The target was the tRNA-binding domain of the phenylalanine--tRNA ligase beta subunit from Rickettsia bellii.

Target sequence: AADLQKFEVAYIVSTKPHPSADKLKICEVETKNGNLQIVCGASNARAGIKVVLANIGVEIPNGKFKIKESNIRGEKSCGMLCSEEELFLASESEGIIELPEDAVVGEPFT

Starting minibinder: SPRVDAASVVFQQLKSYYGGPARSAILKLLQRKQDQVKSEENAEKVVSEYIEDMNKLLDELKDKDGDDLKKLLQDNKDNLVEFFKEVYLENQ

Computed backbone of the complex, before any changes:
Amino acid sequence: AADLQKFEVAYIVSTKPHPSADKLKICEVETKNGNLQIVCGASNARAGIKVVLANIGVEIPNGKFKIKESNIRGEKSCGMLCSEEELFLASESEGIIELPEDAVVGEPFT
Amino acid sequence: SPRVDAASVVFQQLKSYYGGPARSAILKLLQRKQDQVKSEENAEKVVSEYIEDMNKLLDELKDKDGDDLKKLLQDNKDNLVEFFKEVYLENQ
Repeated sequence: AADLQKFEVAYIVSTKPHPSADKLKICEVETKNGNLQIVCGASNARAGIKVVLANIGVEIPNGKFKIKESNIRGEKSCGMLCSEEELFLASESEGIIELPEDAVVGEPFT
Repeated sequence: SPRVDAASVVFQQLKSYYGGPARSAILKLLQRKQDQVKSEENAEKVVSEYIEDMNKLLDELKDKDGDDLKKLLQDNKDNLVEFFKEVYLENQ
């Protein structure tokens, strides 16, 4: 509920394969504060979808850990693209959240 | 806390690295183990069990990068203990 206001609607502008990890994609993600590089292993991560972004400093409800800038197999990752399960929106998930086309990039997820 | 921050990076890397059923299984294991902490004194035992169970999960995934992730978990054992203690205290 109120905790979800800390999550941002964002947009995957492009992806490319991670040079050293077959399952990972390097995503260019449009946010309210400019574009970020985010490394993501979800199979549904692709250019053209709106997603739920946890910016650096945001706490993930399921597990209660805070997002930090990280280096994943040699590539910088400046946030995390969330699944429904991580936000307690579902008890199962098969990938990251894909938002409707009318979701407004840069706005709180709620 | 630097130790809590280091543990947070471990969880973020595990979840960023996987994106489907494996990500869900990792999340459920963390949640289940966090629920087993009943005092600050038992957190080290619970973390040891968490690492064992994560190692088994990584073995079942048969991912070529699993050994690196096992090392990440083992190298951060003390950080994970502090993290589990902090979550327990927050839930009191």

All structures and binding effects described here came from computation, and none was measured.

The first variant carried S24Y/K28N/N91T. In the binder's second helix, Ser24 had hydrogen-bonded to target Glu85, while Lys28 formed salt bridges with target Glu85 and Glu92 and bonded to the Ser91 backbone. Binder Asn91 had hydrogen-bonded to target Lys64. The variant came out far behind the starting design in the prediction. Tyr24 lay against both glutamates and bonded to Glu92, but Asn28 made no lasting contact and Thr91 only grazed Lys64. Removing a positive charge from an acidic patch may have hurt, though no substitution was isolated.

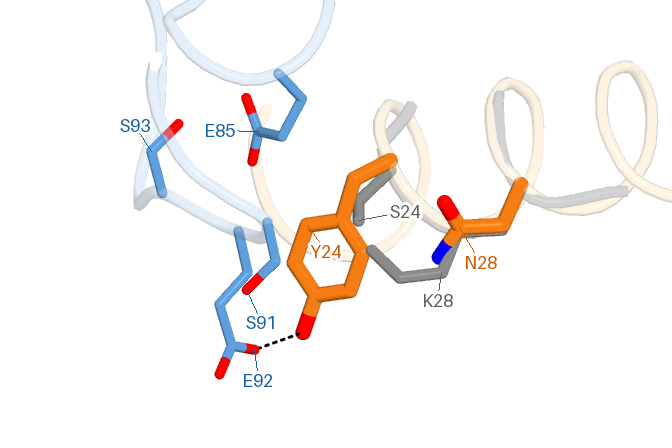
S24Y/K28N near target Glu85, Ser91 and Glu92, with old side chains gray, new ones orange and target residues blue. Each close-up shows one of several predicted models, with close polar atoms joined by dashes; the discussion ignores those that don't recur across predictions.

In S8Q/V9D/D68Q, binder Ser8 had skimmed target Phe65 and Lys66, Val9 had rested on target Lys68, and Asp68 had paired with target Arg73. The prediction put this variant behind the starting design. Gln8 met Phe65, Asp9 bonded to target Ser70, and Gln68 held Arg73 without charge pairing. Binder Asp5 also lost its salt bridge to Lys68, so weakened electrostatics offered one explanation.

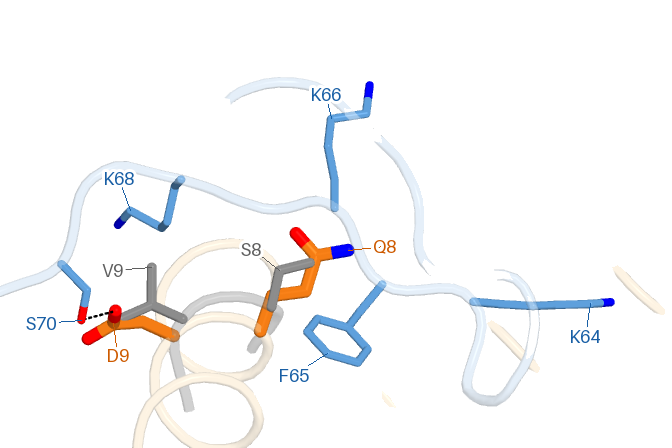
S8Q/V9D beside target Phe65, Lys66, Lys68 and Ser70.

R23F replaced a second-helix arginine that had formed a salt bridge with target Glu86 and a hydrogen bond to the target's Leu81 backbone. It came out ahead in the prediction and became the incumbent, the design on which further variants were built. Phe23 packed against Glu86, while binder Ser8 gained a bond to the target's Lys66 backbone and binder Lys15 moved from target Phe65 to Met80. An aromatic ring may have filled this site without the cost of stripping water from a charge.

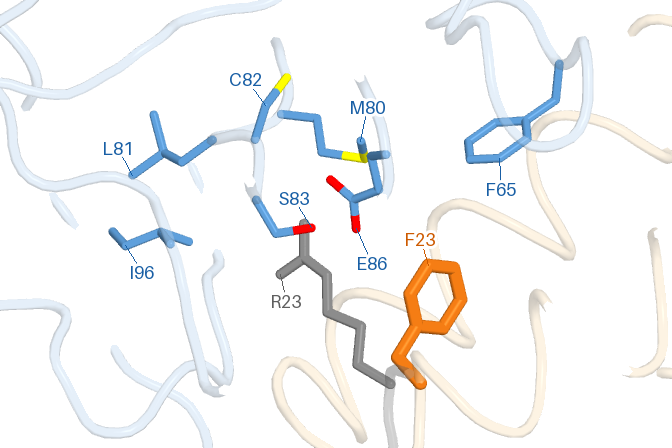
R23F among target Phe65, Met80, Leu81, Glu86 and Ile96.

Q13V/G19Q/F83S altered three regions of the binder. Gln13 had touched target Ile72 and bonded to the Asn71 backbone, loop residue Gly19 had lain loosely by target Gly41 and Ala42, and Phe83 had covered target Lys64 and Phe65. This combination fell behind the incumbent in the prediction. Gln19 bonded to the Ala42 backbone, but Val13 scarcely reached Ile72 and binder Ser83 lost steady contact, losses that probably outweighed the gain.

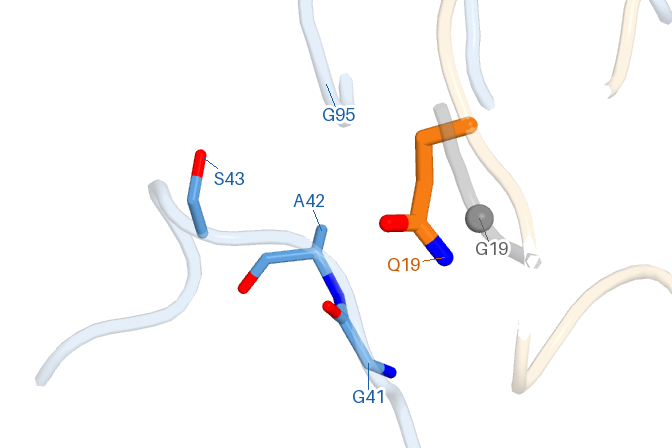
G19Q with target Gly41, Ala42, Ser43 and Gly95.

Q34N shortened a second-helix side chain that had hydrogen-bonded to the backbone of target Gly63. Variant and incumbent came out about level in the prediction, and Gln34 stayed. Asn34 had no steady partner, suggesting that the bond contributed little.

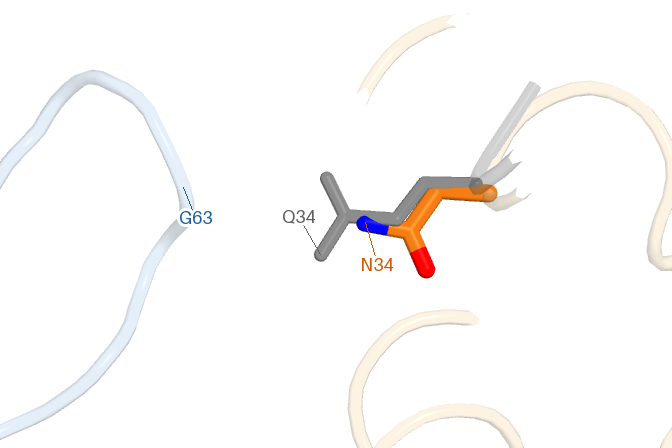
Q34N next to target Gly63.

Near the end of the binder's fourth helix, N91E replaced the asparagine that had hydrogen-bonded to target Lys64. It came out slightly ahead in the prediction and was carried forward. Glu91 only brushed Lys64, so direct contact did not explain the gain, although longer-range attraction between opposite charges may have helped.

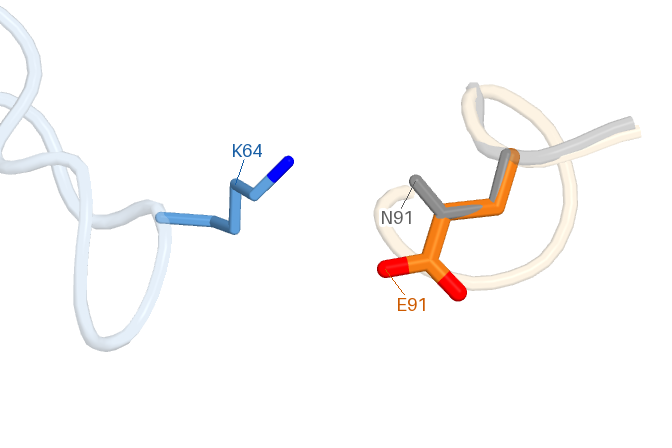
N91E near target Lys64.

K28H exchanged the binder lysine that had paired with target Glu85 and bonded to the Ser91 backbone. In the prediction it finished behind the incumbent. His28 hydrogen-bonded to both partners, but the salt bridge was gone. Histidine is mostly uncharged at neutral pH, so this acidic patch seemed to prefer a full positive charge.

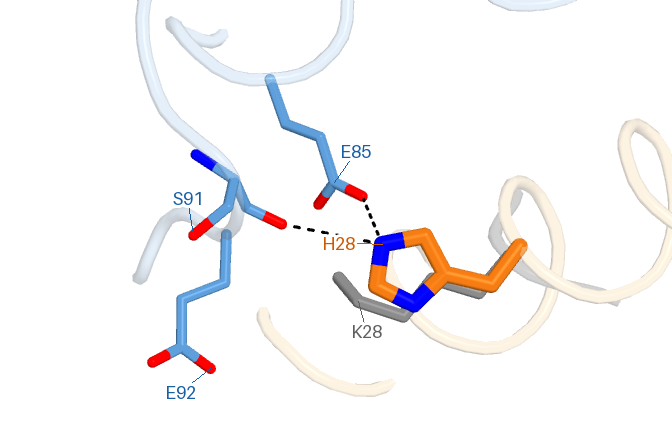
K28H facing target Glu85, Ser91 and Glu92.

With F23R, the binder ring resting on target Glu86 reverted to arginine. The reversion came out behind in the prediction. Arg23 recovered its salt bridge to Glu86 and its bond to the target's Leu81 backbone, but the binder's first helix lost contacts with target Lys66, Lys68 and Ile72. Phenylalanine's advantage may have lain partly in how it let that helix settle.

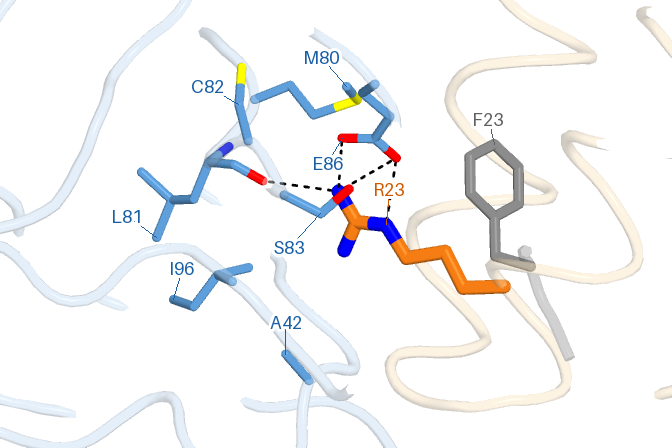
F23R amid target Met80, Leu81, Glu86 and Ile96.

Y17M removed a first-helix tyrosine that had lain against target Leu24 and Arg73 and hydrogen-bonded to the latter. The prediction placed it roughly even with the incumbent, which was retained. Met17 still leaned on Arg73, so a flexible nonpolar side chain apparently served about as well as the ring and its hydroxyl.

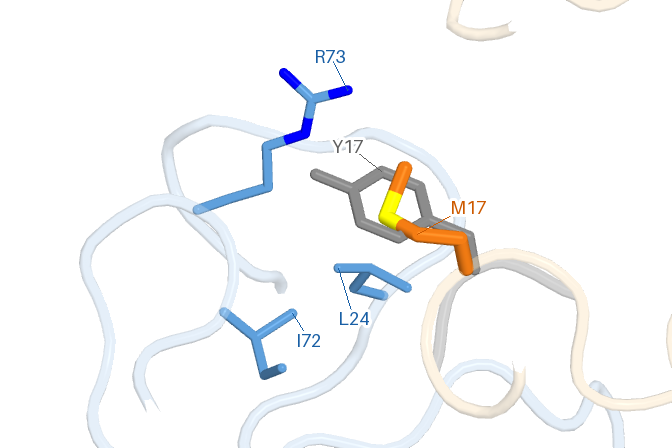
Y17M beside target Leu24, Ile72 and Arg73.

In F23R/Q34L/D53E, binder Phe23 had packed against target Glu86, Gln34 had bonded to the target's Gly63 backbone, and Asp53, in the binder's third helix, had no regular target partner. The variant came out far behind in the prediction. Arg23 resumed its polar contacts, Leu34 lay on Gly63 without a hydrogen bond, and Glu53 remained unengaged. Arginine probably explained part of the deficit, having trailed on its own, but the other substitutions could not be separated.

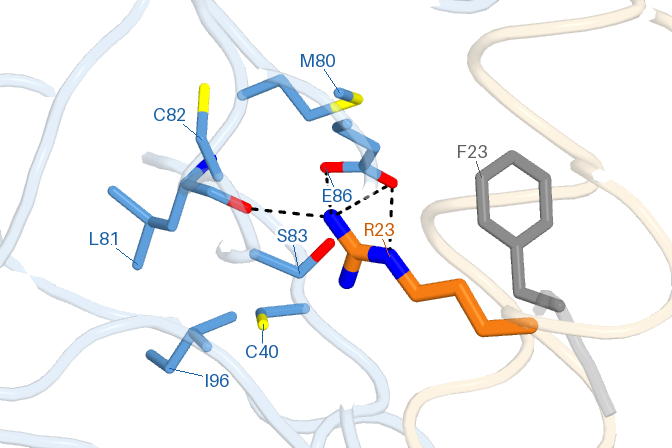
F23R with target Cys40, Met80, Leu81 and Glu86.

G19N added a side chain to the binder loop where glycine had lightly touched target Gly41, Ala42, Glu94 and Gly95. It slipped slightly behind in the prediction. Asn19 bonded to the Gly41 backbone, while binder Ser16 lost its main-chain bond to that residue and binder Gln13 released target Asn71. The new contact seemed to come at the expense of existing ones.

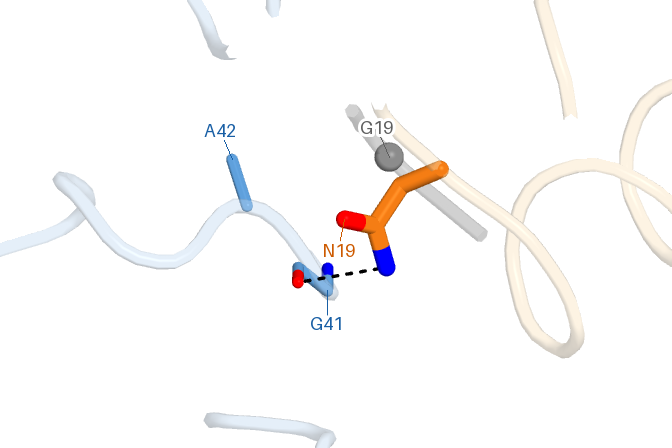
G19N alongside target Gly41 and Ala42.

In the same loop, Y18E replaced a tyrosine in marginal contact with target Lys23. The result was a near tie in the prediction, and the incumbent stood. Glu18 formed no stable pair with the lysine, consistent with a peripheral position where side chains mattered little.

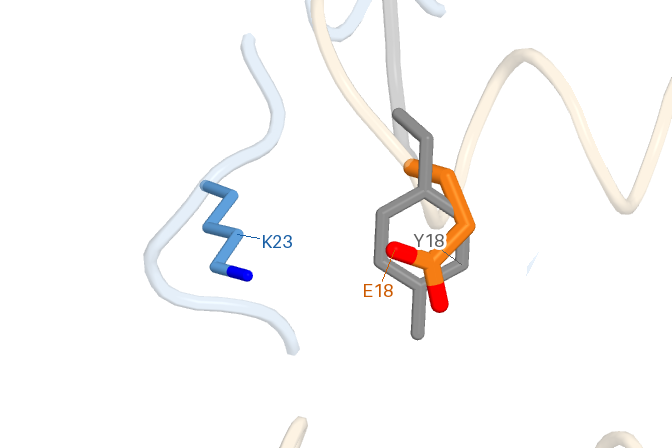
Y18E near target Lys23.

S8N/P21K/Q31R spanned the binder's first two helices. Ser8 had bonded to the target's Lys66 backbone, Pro21 had rested on target Glu94, and Gln31 had hardly reached target Asn62 and Phe88. Coming out slightly ahead in the prediction, this variant became the incumbent. Asn8 kept the backbone bond and packed against target Phe65 and Lys66, Lys21 added a salt bridge to Glu94, and Arg31 settled on Asn62. Any of these could have supplied the small gain.

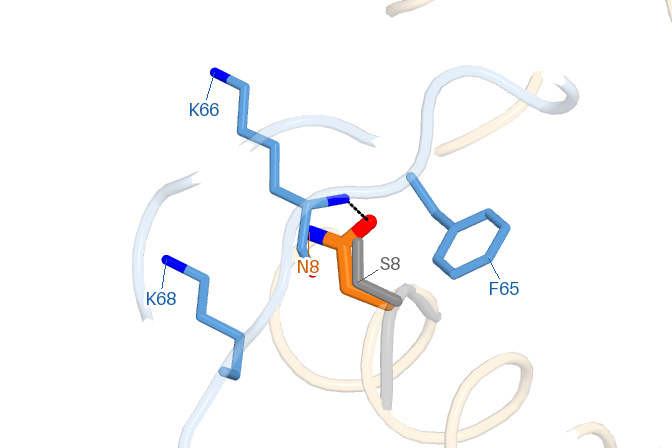
S8N beside target Phe65, Lys66 and Lys68.

D5E lengthened the first-helix aspartate that had lain against target Lys68 in a salt bridge. The prediction left it behind the incumbent. Glu5 kept both the packing and the bridge, and although binder Gln12 no longer packed against Lys68, the contacts gave no clear explanation.

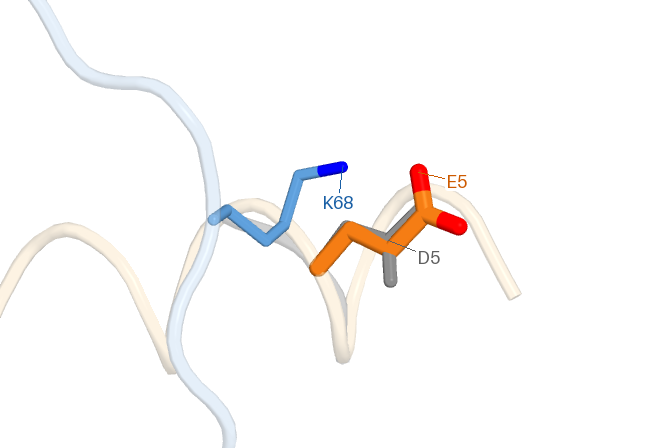
D5E with target Lys68.

S24T added a methyl group to the binder serine that had hydrogen-bonded to target Glu85. It came out about level in the prediction and was not adopted. Thr24 leaned on target Glu92 instead, and the salt bridges from binder Lys21 to target Glu94 and from binder Lys28 to Glu85 disappeared. Either the new packing compensated, or positive charge near this patch mattered more than any particular pairing.

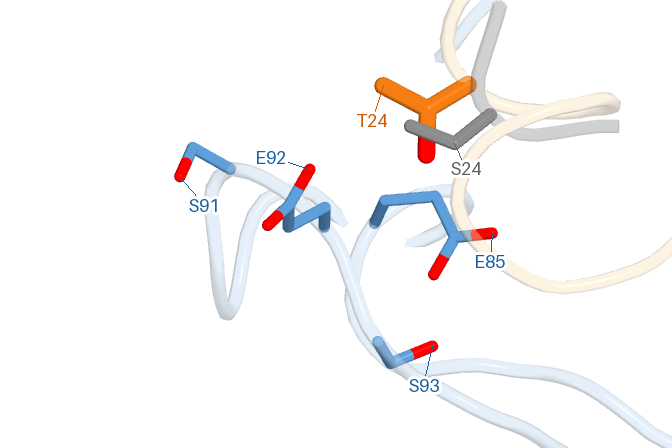
S24T among target Glu85, Ser91, Glu92 and Ser93.

F23R/Q34L/L80I changed the binder's ring on target Glu86, its glutamine bonded to target Gly63, and a fourth-helix leucine with no consistent target contact. In the prediction, the combination landed far behind. Arg23 again engaged target Leu81 and Glu86, while binder Lys15 lost its own salt bridge to Glu86. Leu34 merely grazed Gly63, and Ile80 stayed out of the interface. Competition for Glu86 may have contributed, and Leu34 was suspect because both variants containing it trailed heavily, but it was never tested alone.

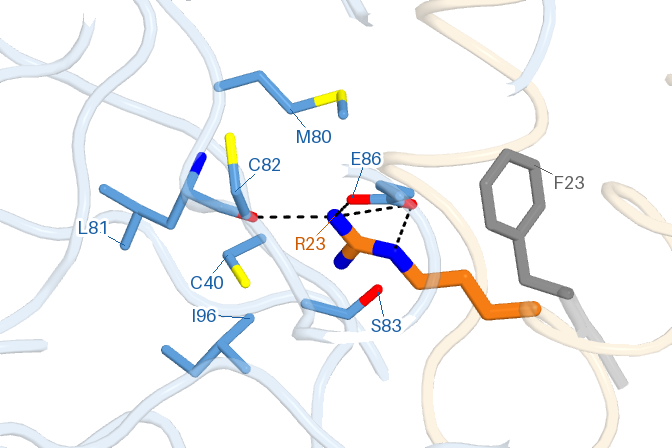
F23R near target Met80, Leu81, Ser83 and Glu86.

Q12E put a charge on a first-helix residue that had packed against target Ile67 and Lys68 and bonded to the Lys68 backbone. It came out behind in the prediction. Glu12 retained those contacts and added a bond to target Ser70, while binder Lys21 lost its salt bridge to target Glu94. The local contacts did not account for the deficit, though partly burying a carboxylate may have been costly.

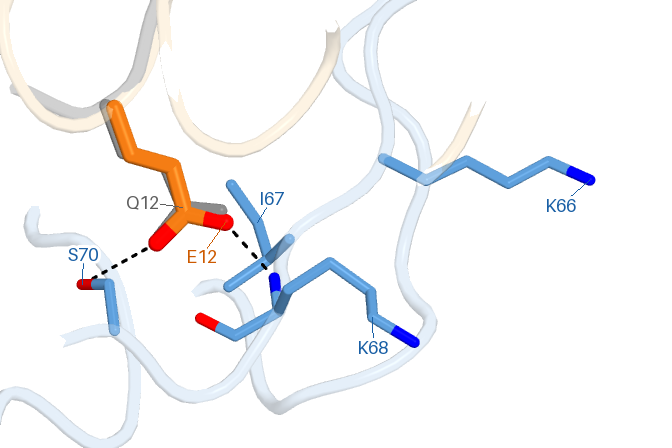
Q12E against target Lys66, Ile67, Lys68 and Ser70.

The best design overall carried S8N/P21K/R23F/Q31R/N91E and came out far ahead of the start in the prediction, with a confidently modelled interface.

Final sequence: SPRVDAANVVFQQLKSYYGGKAFSAILKLLRRKQDQVKSEENAEKVVSEYIEDMNKLLDELKDKDGDDLKKLLQDNKDNLVEFFKEVYLEEQ

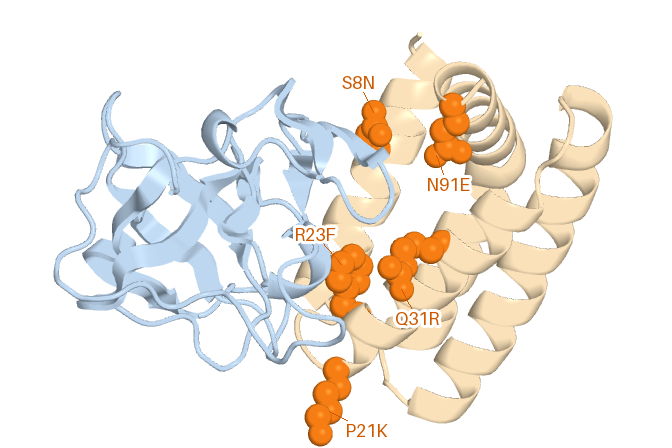
The final complex, with the target pale blue, the binder pale orange and the S8N/P21K/R23F/Q31R/N91E side chains as orange spheres.

The predictions favored a binder whose first helix followed the target from Phe65 to Arg73, with a short acid at position 5, nonpolar Val9 and Phe11, and neutral amides at 8, 12 and 13 bonding to the target backbone. Binder Phe83 covered target Lys64 and Phe65, and glutamate at binder position 91 gave a slight edge. In the second helix, the clearest preference was for phenylalanine over arginine at 23, accompanied by lysine at 28 facing the target's Glu85 patch. Binder Asn8, Lys21 and Arg31 helped modestly as a group, while positions 17, 18, 24 and 34 tolerated the single substitutions tried.

The predictions argued against glutamate at binder positions 5 or 12, histidine at 28 and, more mildly, enlarging Gly19. Arg23, Asn19 and Glu12 each made new polar contacts yet came out behind, suggesting that an added hydrogen bond or salt bridge was worth little on this target if it unsettled the contacts already in place.